Designing a minibinder against chorismate dehydratase

The target was chorismate dehydratase from Verrucomicrobiota.

Target sequence: MKIGCVPYDHAKPFASGWKAGEVVWDHPKGLVGRLHRGEVEVALIPVWEVLSGEKYRVVDGLGVGSRGEIRSVAVFHEKALAECQGIALTPHSMSSVQLWRVLAKGALGVNLEERSDGEARLKIGDVALRGWKKSGGKGLTDLGSVWWSWTGKPFVFGVWAMRHDFRPKAGEVEKFREGCLAGIQQRGEKAADDFEKEYVTKCIRYELGAEEKEGMAEFAKRSGIEVRKIEYL

Starting binder: NEKEERKKKQEQYLEEIDELFEKAYKDGIPFDNEDFLKELKDLLEEALEYADDPGDRKWHKDMLDIAEDQLKKVAKR

Predicted complex (target, then binder):
Amino acid sequence: MKIGCVPYDHAKPFASGWKAGEVVWDHPKGLVGRLHRGEVEVALIPVWEVLSGEKYRVVDGLGVGSRGEIRSVAVFHEKALAECQGIALTPHSMSSVQLWRVLAKGALGVNLEERSDGEARLKIGDVALRGWKKSGGKGLTDLGSVWWSWTGKPFVFGVWAMRHDFRPKAGEVEKFREGCLAGIQQRGEKAADDFEKEYVTKCIRYELGAEEKEGMAEFAKRSGIEVRKIEYL
Amino acid sequence: NEKEERKKKQEQYLEEIDELFEKAYKDGIPFDNEDFLKELKDLLEEALEYADDPGDRKWHKDMLDIAEDQLKKVAKR
């Protein structure tokens, strides 16, 4: 299968199980576009696209999420969040923006104006990780932690999606899953330092099990959209 | 001191890399755009030259490998 992936630290463990040149790298939004254009057959895309966008088939058992702290999805703020007047959002991830909106209203009880010069800043991916490492977790609100405290359910940020009309050859999805699992098994050993090791082995969860699927349904519900049935392969 | 000067330079290039990604995303530039990848590669090579932290070095190397792999695919067309 032609693979689309993001070039972020949370996704890199998957790639160590693949052959060089088997993957097309792009930003999350770009991967959604490539998937629809048939440039890739399976892509790691934002969960929000699967919950609210087009119909997809999803690779069972594999995803990117957390059961608490995630470090790579956080709002950075030097003063208390309730004292901030505005928040700068990122256009990179609709899942993270939607998560912020749900949490701001339902869990945090704050009403920050969404504007590019906001005192608070939503950061995702490797930018957020570097910010977390630099501050030691201070001056930020981890959105995975807030979600967990509020709901008691895992949060899934990304899933391996295929177009709903894609028909994989016999064994293709199994082979893809096996390659991903082989890469994930090495993630702790391949970490460059303790911070990365902790991130990929304790913060990030690569399982897409029953609890993760319940968390996905809860996210749709708290976002005010219909909980749709998802076909898992 | 020399360590702090090196760290400042590495961070400066890293900020340029982050700005490059932000601009590419805003302008709808895909991650396989040749000019984007060449600029990213140059910045990563500079950042790696000054990077001392093992995590930073791995990040720069991993991203450089990705950029080079994408450039090979673009060039073979």

All structures and binding effects described here were computed, and none has been tested by experiment.

We begin with F31I, where the predicted verdict was a severely impaired binder. In the starting design, our template until something improved on it, loop residue F31 lay against target P7, W25 and D26 and made a backbone hydrogen bond to D26. With isoleucine, no reliable complex emerged. Its branch close to the backbone may have suited this loop poorly.

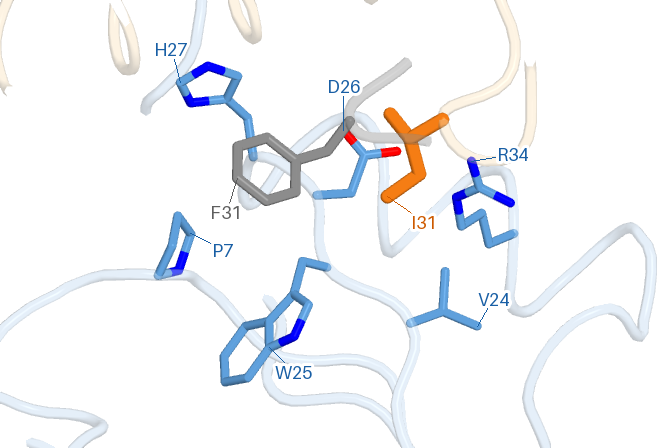
F31I near target P7, W25, D26 and H27, with the old side chain gray, the new one orange and target residues blue. The close-ups each come from a single predicted structure, whose polar contacts are dashed; the text goes by what most predictions agree on, which may be fewer bonds.

K58N seemed to diminish predicted affinity sharply. From binder helix 3, K58 had reached target A192 and E196, forming a salt bridge with the latter. Asparagine is shorter and uncharged, and the mutant found no convincing placement, suggesting that this ion pair mattered.

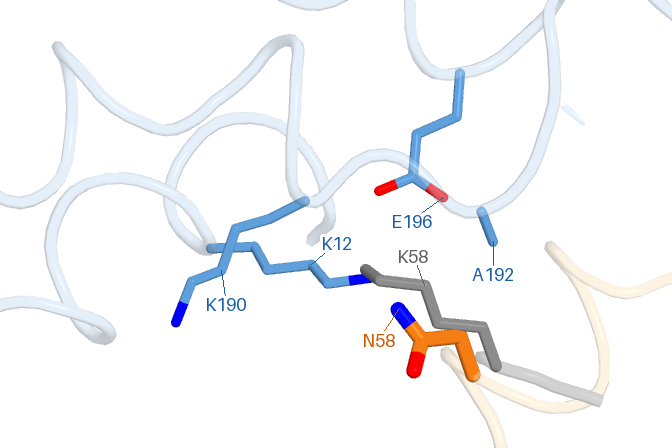
K58N beside target K12, K190, A192 and E196.

With L14Y, the modelled interface was likely better than the template's. Both side chains rested on target R130 from helix 1, but an aromatic ring may have offered arginine's flat guanidinium group a better surface. This mutant became the template.

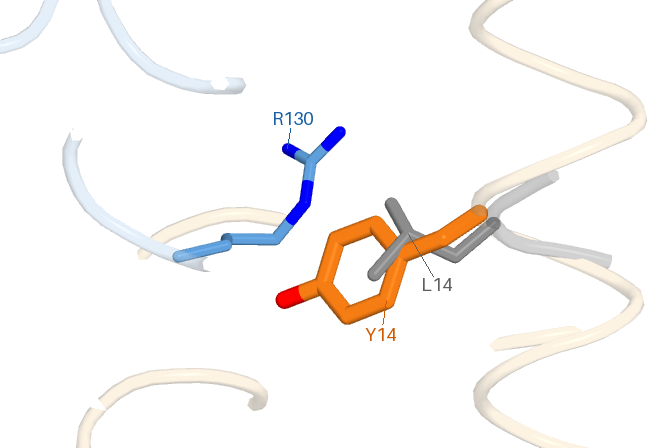
L14Y next to target R130.

Together, D18N+M63R+Q70M greatly decreased the binder's predicted affinity. In helix 3, M63 had packed on target P7, whereas arginine hydrogen-bonded to its backbone and formed salt bridges with target D9 and D126. However, binder position 18 lost its salt bridge to R130, and position 70 its hydrogen bond to the W25 backbone. The new ion pairs apparently did not compensate, though no single change could be blamed.

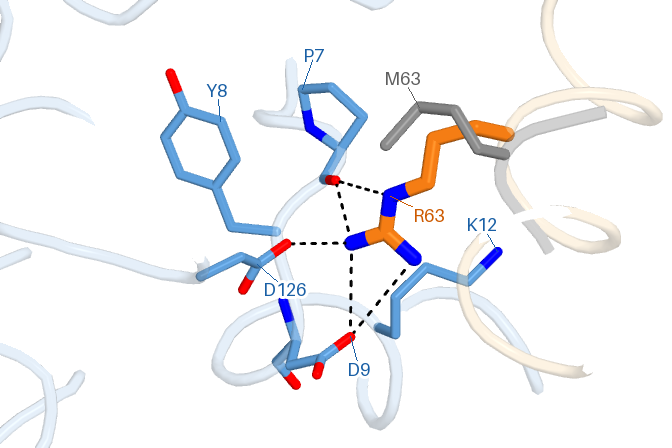
M63R among target P7, Y8, D9, K12 and D126.

For Y25E+D32Y+G55N+K73H, the computed verdict was a much weaker binder. Y25, in helix 1, had covered target H27, K29, P91 and H92, while glutamate reached only H92. Binder Y32 touched target R34 without the former salt bridge, and H73 lacked lysine's hydrogen bond to the target V23 backbone. N55 gained a hydrogen bond to target E196, but the combined losses probably outweighed it.

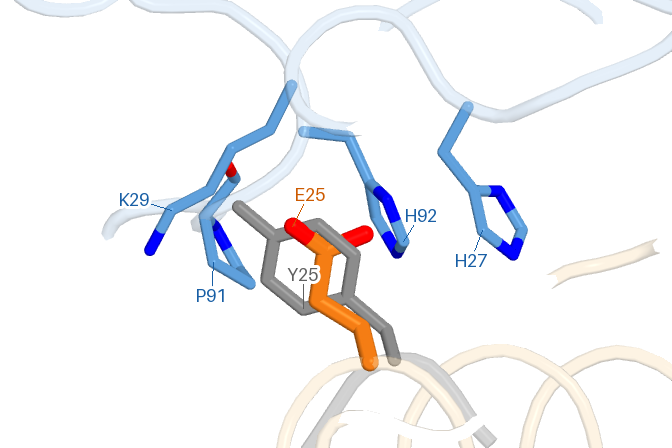
Y25E with target H27, K29, P91 and H92.

K58L appeared to cut predicted affinity drastically, and no dependable complex was found. Leucine offered a hydrocarbon surface but could not pair with target E196. Since polar and nonpolar replacements had both fared badly, lysine's charge and reach were probably what counted.

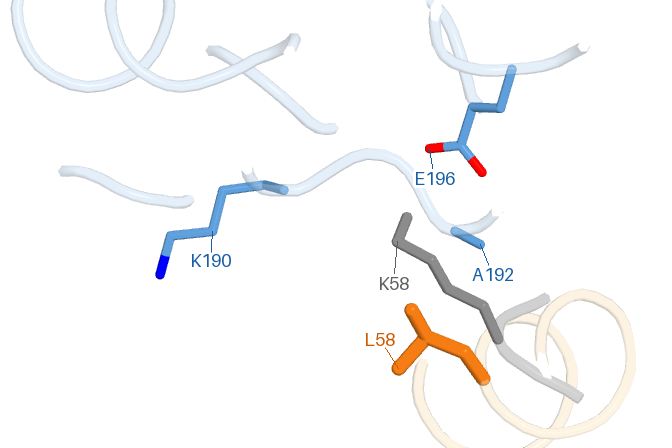
K58L near target K190, A192 and E196.

The predicted interface of D18E was likely worse than the template's. This helix 1 change kept the charge, yet traded the salt bridge to target R130 for packing on V127, and binder E22 lost touch with target H92. One extra methylene apparently put the carboxylate out of position.

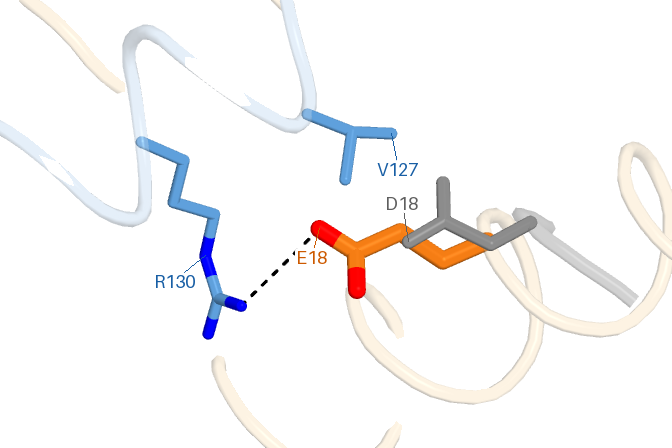
D18E beside target V127 and R130.

Within helix 1, F21M did not appreciably alter predicted affinity. Phenylalanine had leaned on target H27 and methionine only grazed it, so that contact seemed to contribute little. The template kept F21.

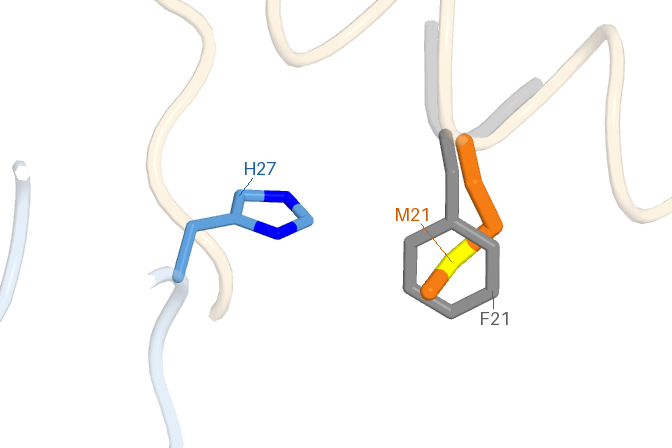
F21M next to target H27.

The predicted verdict on Y25A+F31L+K73R was an improved binder. Alanine gave up much of tyrosine's footprint but still touched target H27 and P91. L31 sat against target P7, D26 and H27 with a backbone hydrogen bond to D26, and R73 preserved the bond to the target V23 backbone. Binder I29 also gained a backbone hydrogen bond to H27. The loop may have settled more closely, though the credit belonged to the set, and all three changes entered the template.

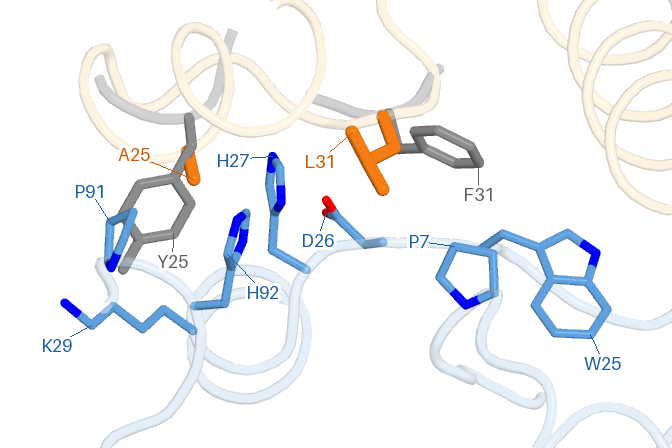
F31L and Y25A among target P7, W25, D26, H27, P91 and H92.

I29T seemed to leave predicted affinity intact. This loop residue bonded to target H27 through its backbone, which threonine could do equally well. I29 stayed.

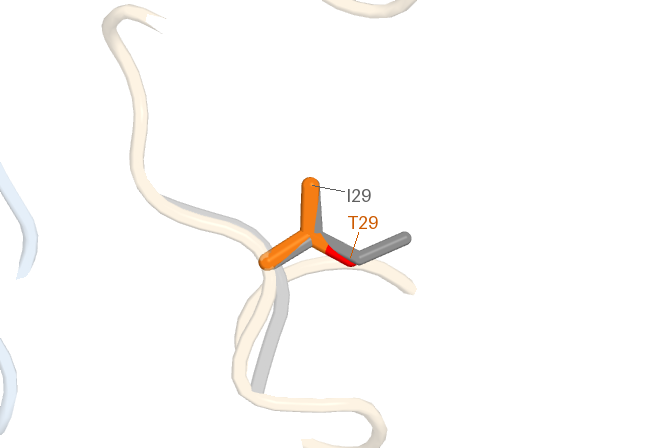
I29T, with no target residue near enough to be drawn.

For A25L, the modelled interface was likely far worse than the template's. Alanine had fitted against target H27 and P91, whereas leucine yielded no trustworthy arrangement. Size alone could not explain this, since earlier templates held tyrosine here. Perhaps the revised loop left less room, or leucine's shape was unsuitable.

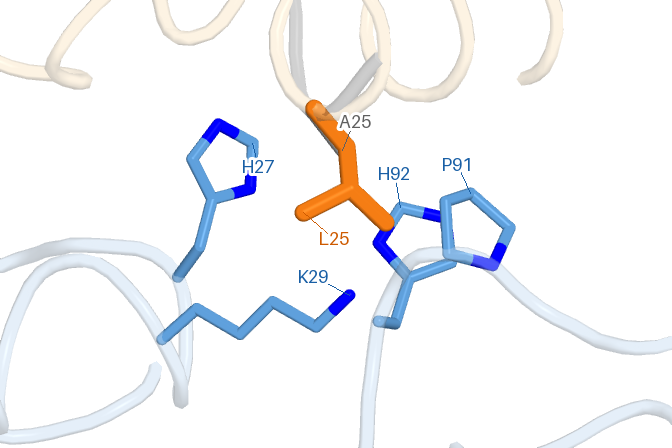
A25L laid onto the earlier design's pose, near target H27, K29, P91 and H92.

The A24P+D32L+D53N+R73K changes lowered predicted affinity steeply, leaving no credible complex. Proline could have distorted helix 1, and binder loop residues D32 and D53 lost the charges that had paired with target R34 and K133. Lysine had already served at position 73, making it a less likely cause, but the effects could not be separated.

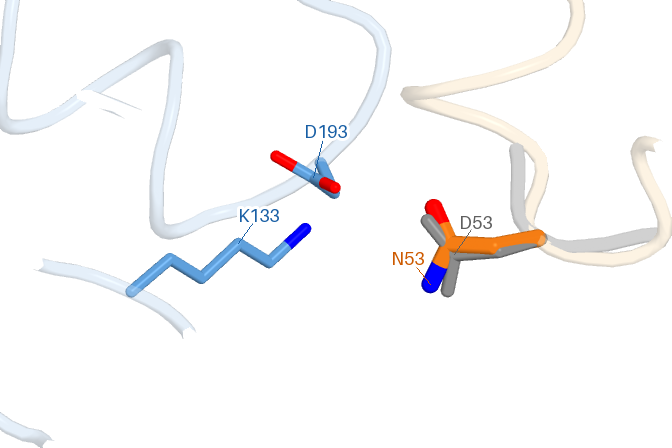
D53N laid onto the earlier design's pose, beside target K133 and D193.

F21M, tried again on the newer template, received a predicted verdict of an equivalent binder. Phenylalanine now only skimmed target P7, H27 and H92, and methionine brushed P7 and H92. With so little contact at stake, the tie was unsurprising, and F21 remained.

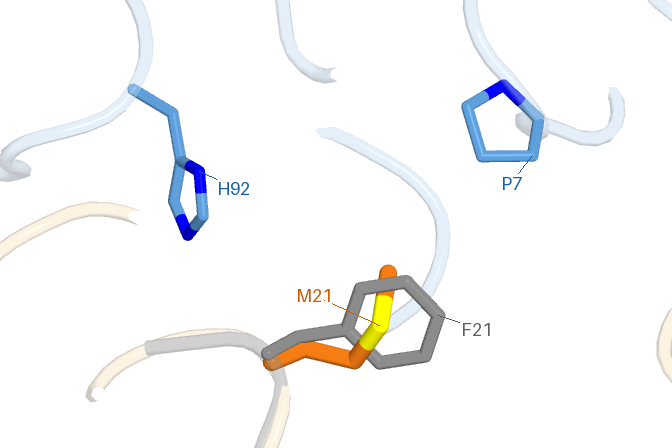
F21M near target P7 and H92.

E22A appeared to preserve predicted affinity. In helix 1, alanine largely gave up glutamate's packing on target P91, and binder K26 lost its contact with that proline too. Both contacts seemed dispensable, and the template stayed as it was.

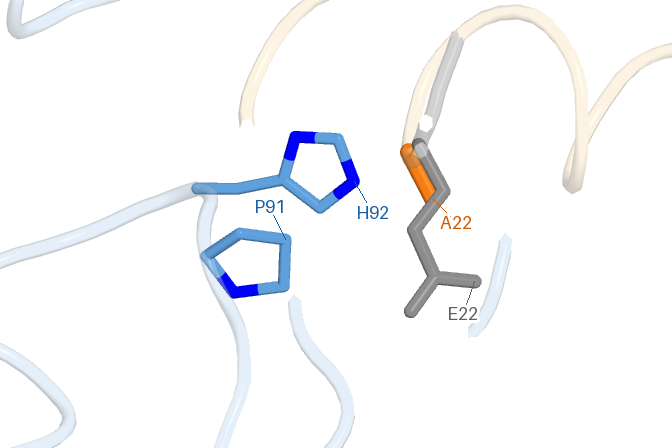
E22A beside target P91 and H92.

The computed interface of F21M+E22Q+K26E+L31Y was likely better than the template's. Binder position 22 shifted from target P91 to H92, E26 touched P91 as lysine had, and Y31 kept leucine's contacts with target P7, D26 and H27. F21M alone had been neutral, which pointed to the other changes or their combination, but such similar contacts did not explain the gain. All four were carried forward.

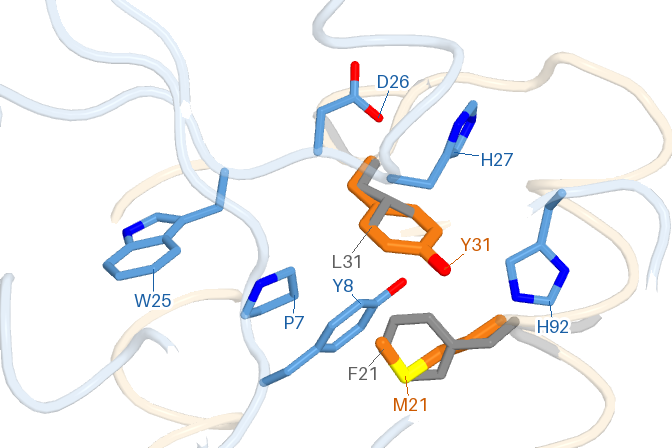
L31Y and F21M among target P7, Y8, W25, D26, H27 and H92.

In helix 1, E11A made no real difference to predicted affinity. Neither side chain held a lasting contact with the target, so there was presumably little to lose. E11 was retained.

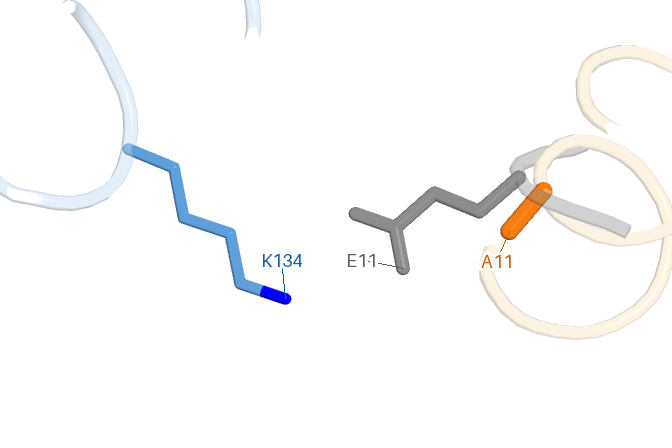
E11A near target K134.

For Y14W+D53I+W59Y, the modelled verdict was a badly impaired binder. Y14 had by now acquired a hydrogen bond to target R130, while tryptophan only packed there. I53 lost the salt bridge to target K133, although Y59 in helix 3 maintained tryptophan's hydrogen bond to target D126. The bridge from binder K58 to target E196 also disappeared. New salt bridges from helix 1 seemed insufficient, and the blame could not be divided.

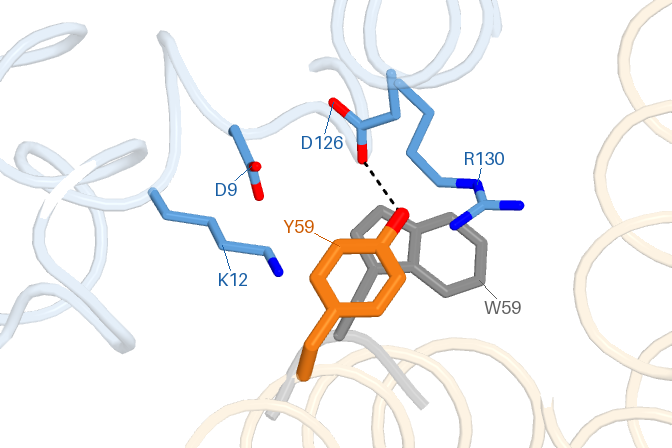
W59Y with target D9, K12, D126 and R130.

Q70N seemed to leave expected affinity much as it was. The shorter amide in helix 3 still packed on target W25 and hydrogen-bonded to its backbone, suggesting that either length would serve. Q70 stayed.

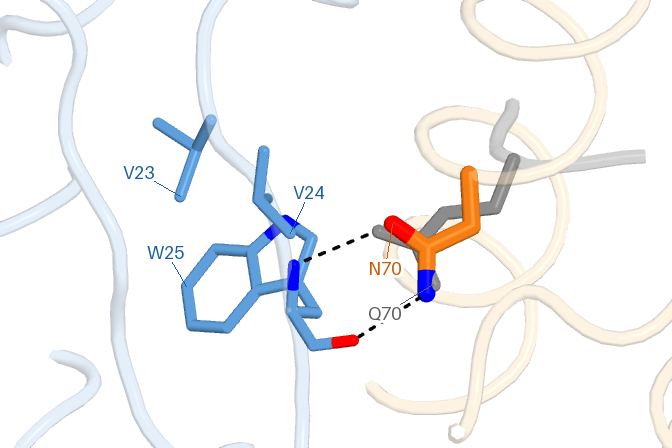
Q70N beside target V23, V24 and W25.

The best design therefore carried L14Y+F21M+E22Q+Y25A+K26E+F31Y+K73R. It was predicted to bind far better than the starting binder, with a confidently modelled interface.

Final binder: NEKEERKKKQEQYYEEIDELMQKAAEDGIPYDNEDFLKELKDLLEEALEYADDPGDRKWHKDMLDIAEDQLKRVAKR

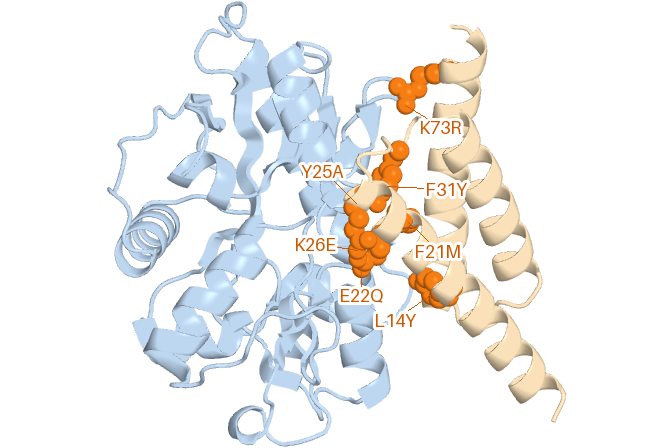
The final complex, with the target pale blue, the binder pale orange and side chains that differ from the start as orange spheres.

So what did this target want? The predictions favored lysine at binder position 58, facing target E196, and tyrosine at 14 with aspartate at 18, both engaging target R130. At 31, against target P7, D26 and H27, phenylalanine, leucine and tyrosine were all accommodated, and the best design paired tyrosine there with alanine at 25.

Helix 3 also supplied W59 against target D126, M63 against P7, I66 and an amide at 70 against W25, and a long basic residue at 73 for the V23 backbone. Binder D32 and D53, paired with target R34 and K133, looked worth keeping, although they were only ever changed in groups. Positions 11, 21, 22 and 29 tolerated the substitutions tried.

The predictions argued against a neutral residue at 58, isoleucine at 31, leucine at 25 and a longer acid at 18. They favored preserving well-placed salt bridges and backbone hydrogen bonds, since the mutants that broke existing ion pairs were not rescued by making new ones.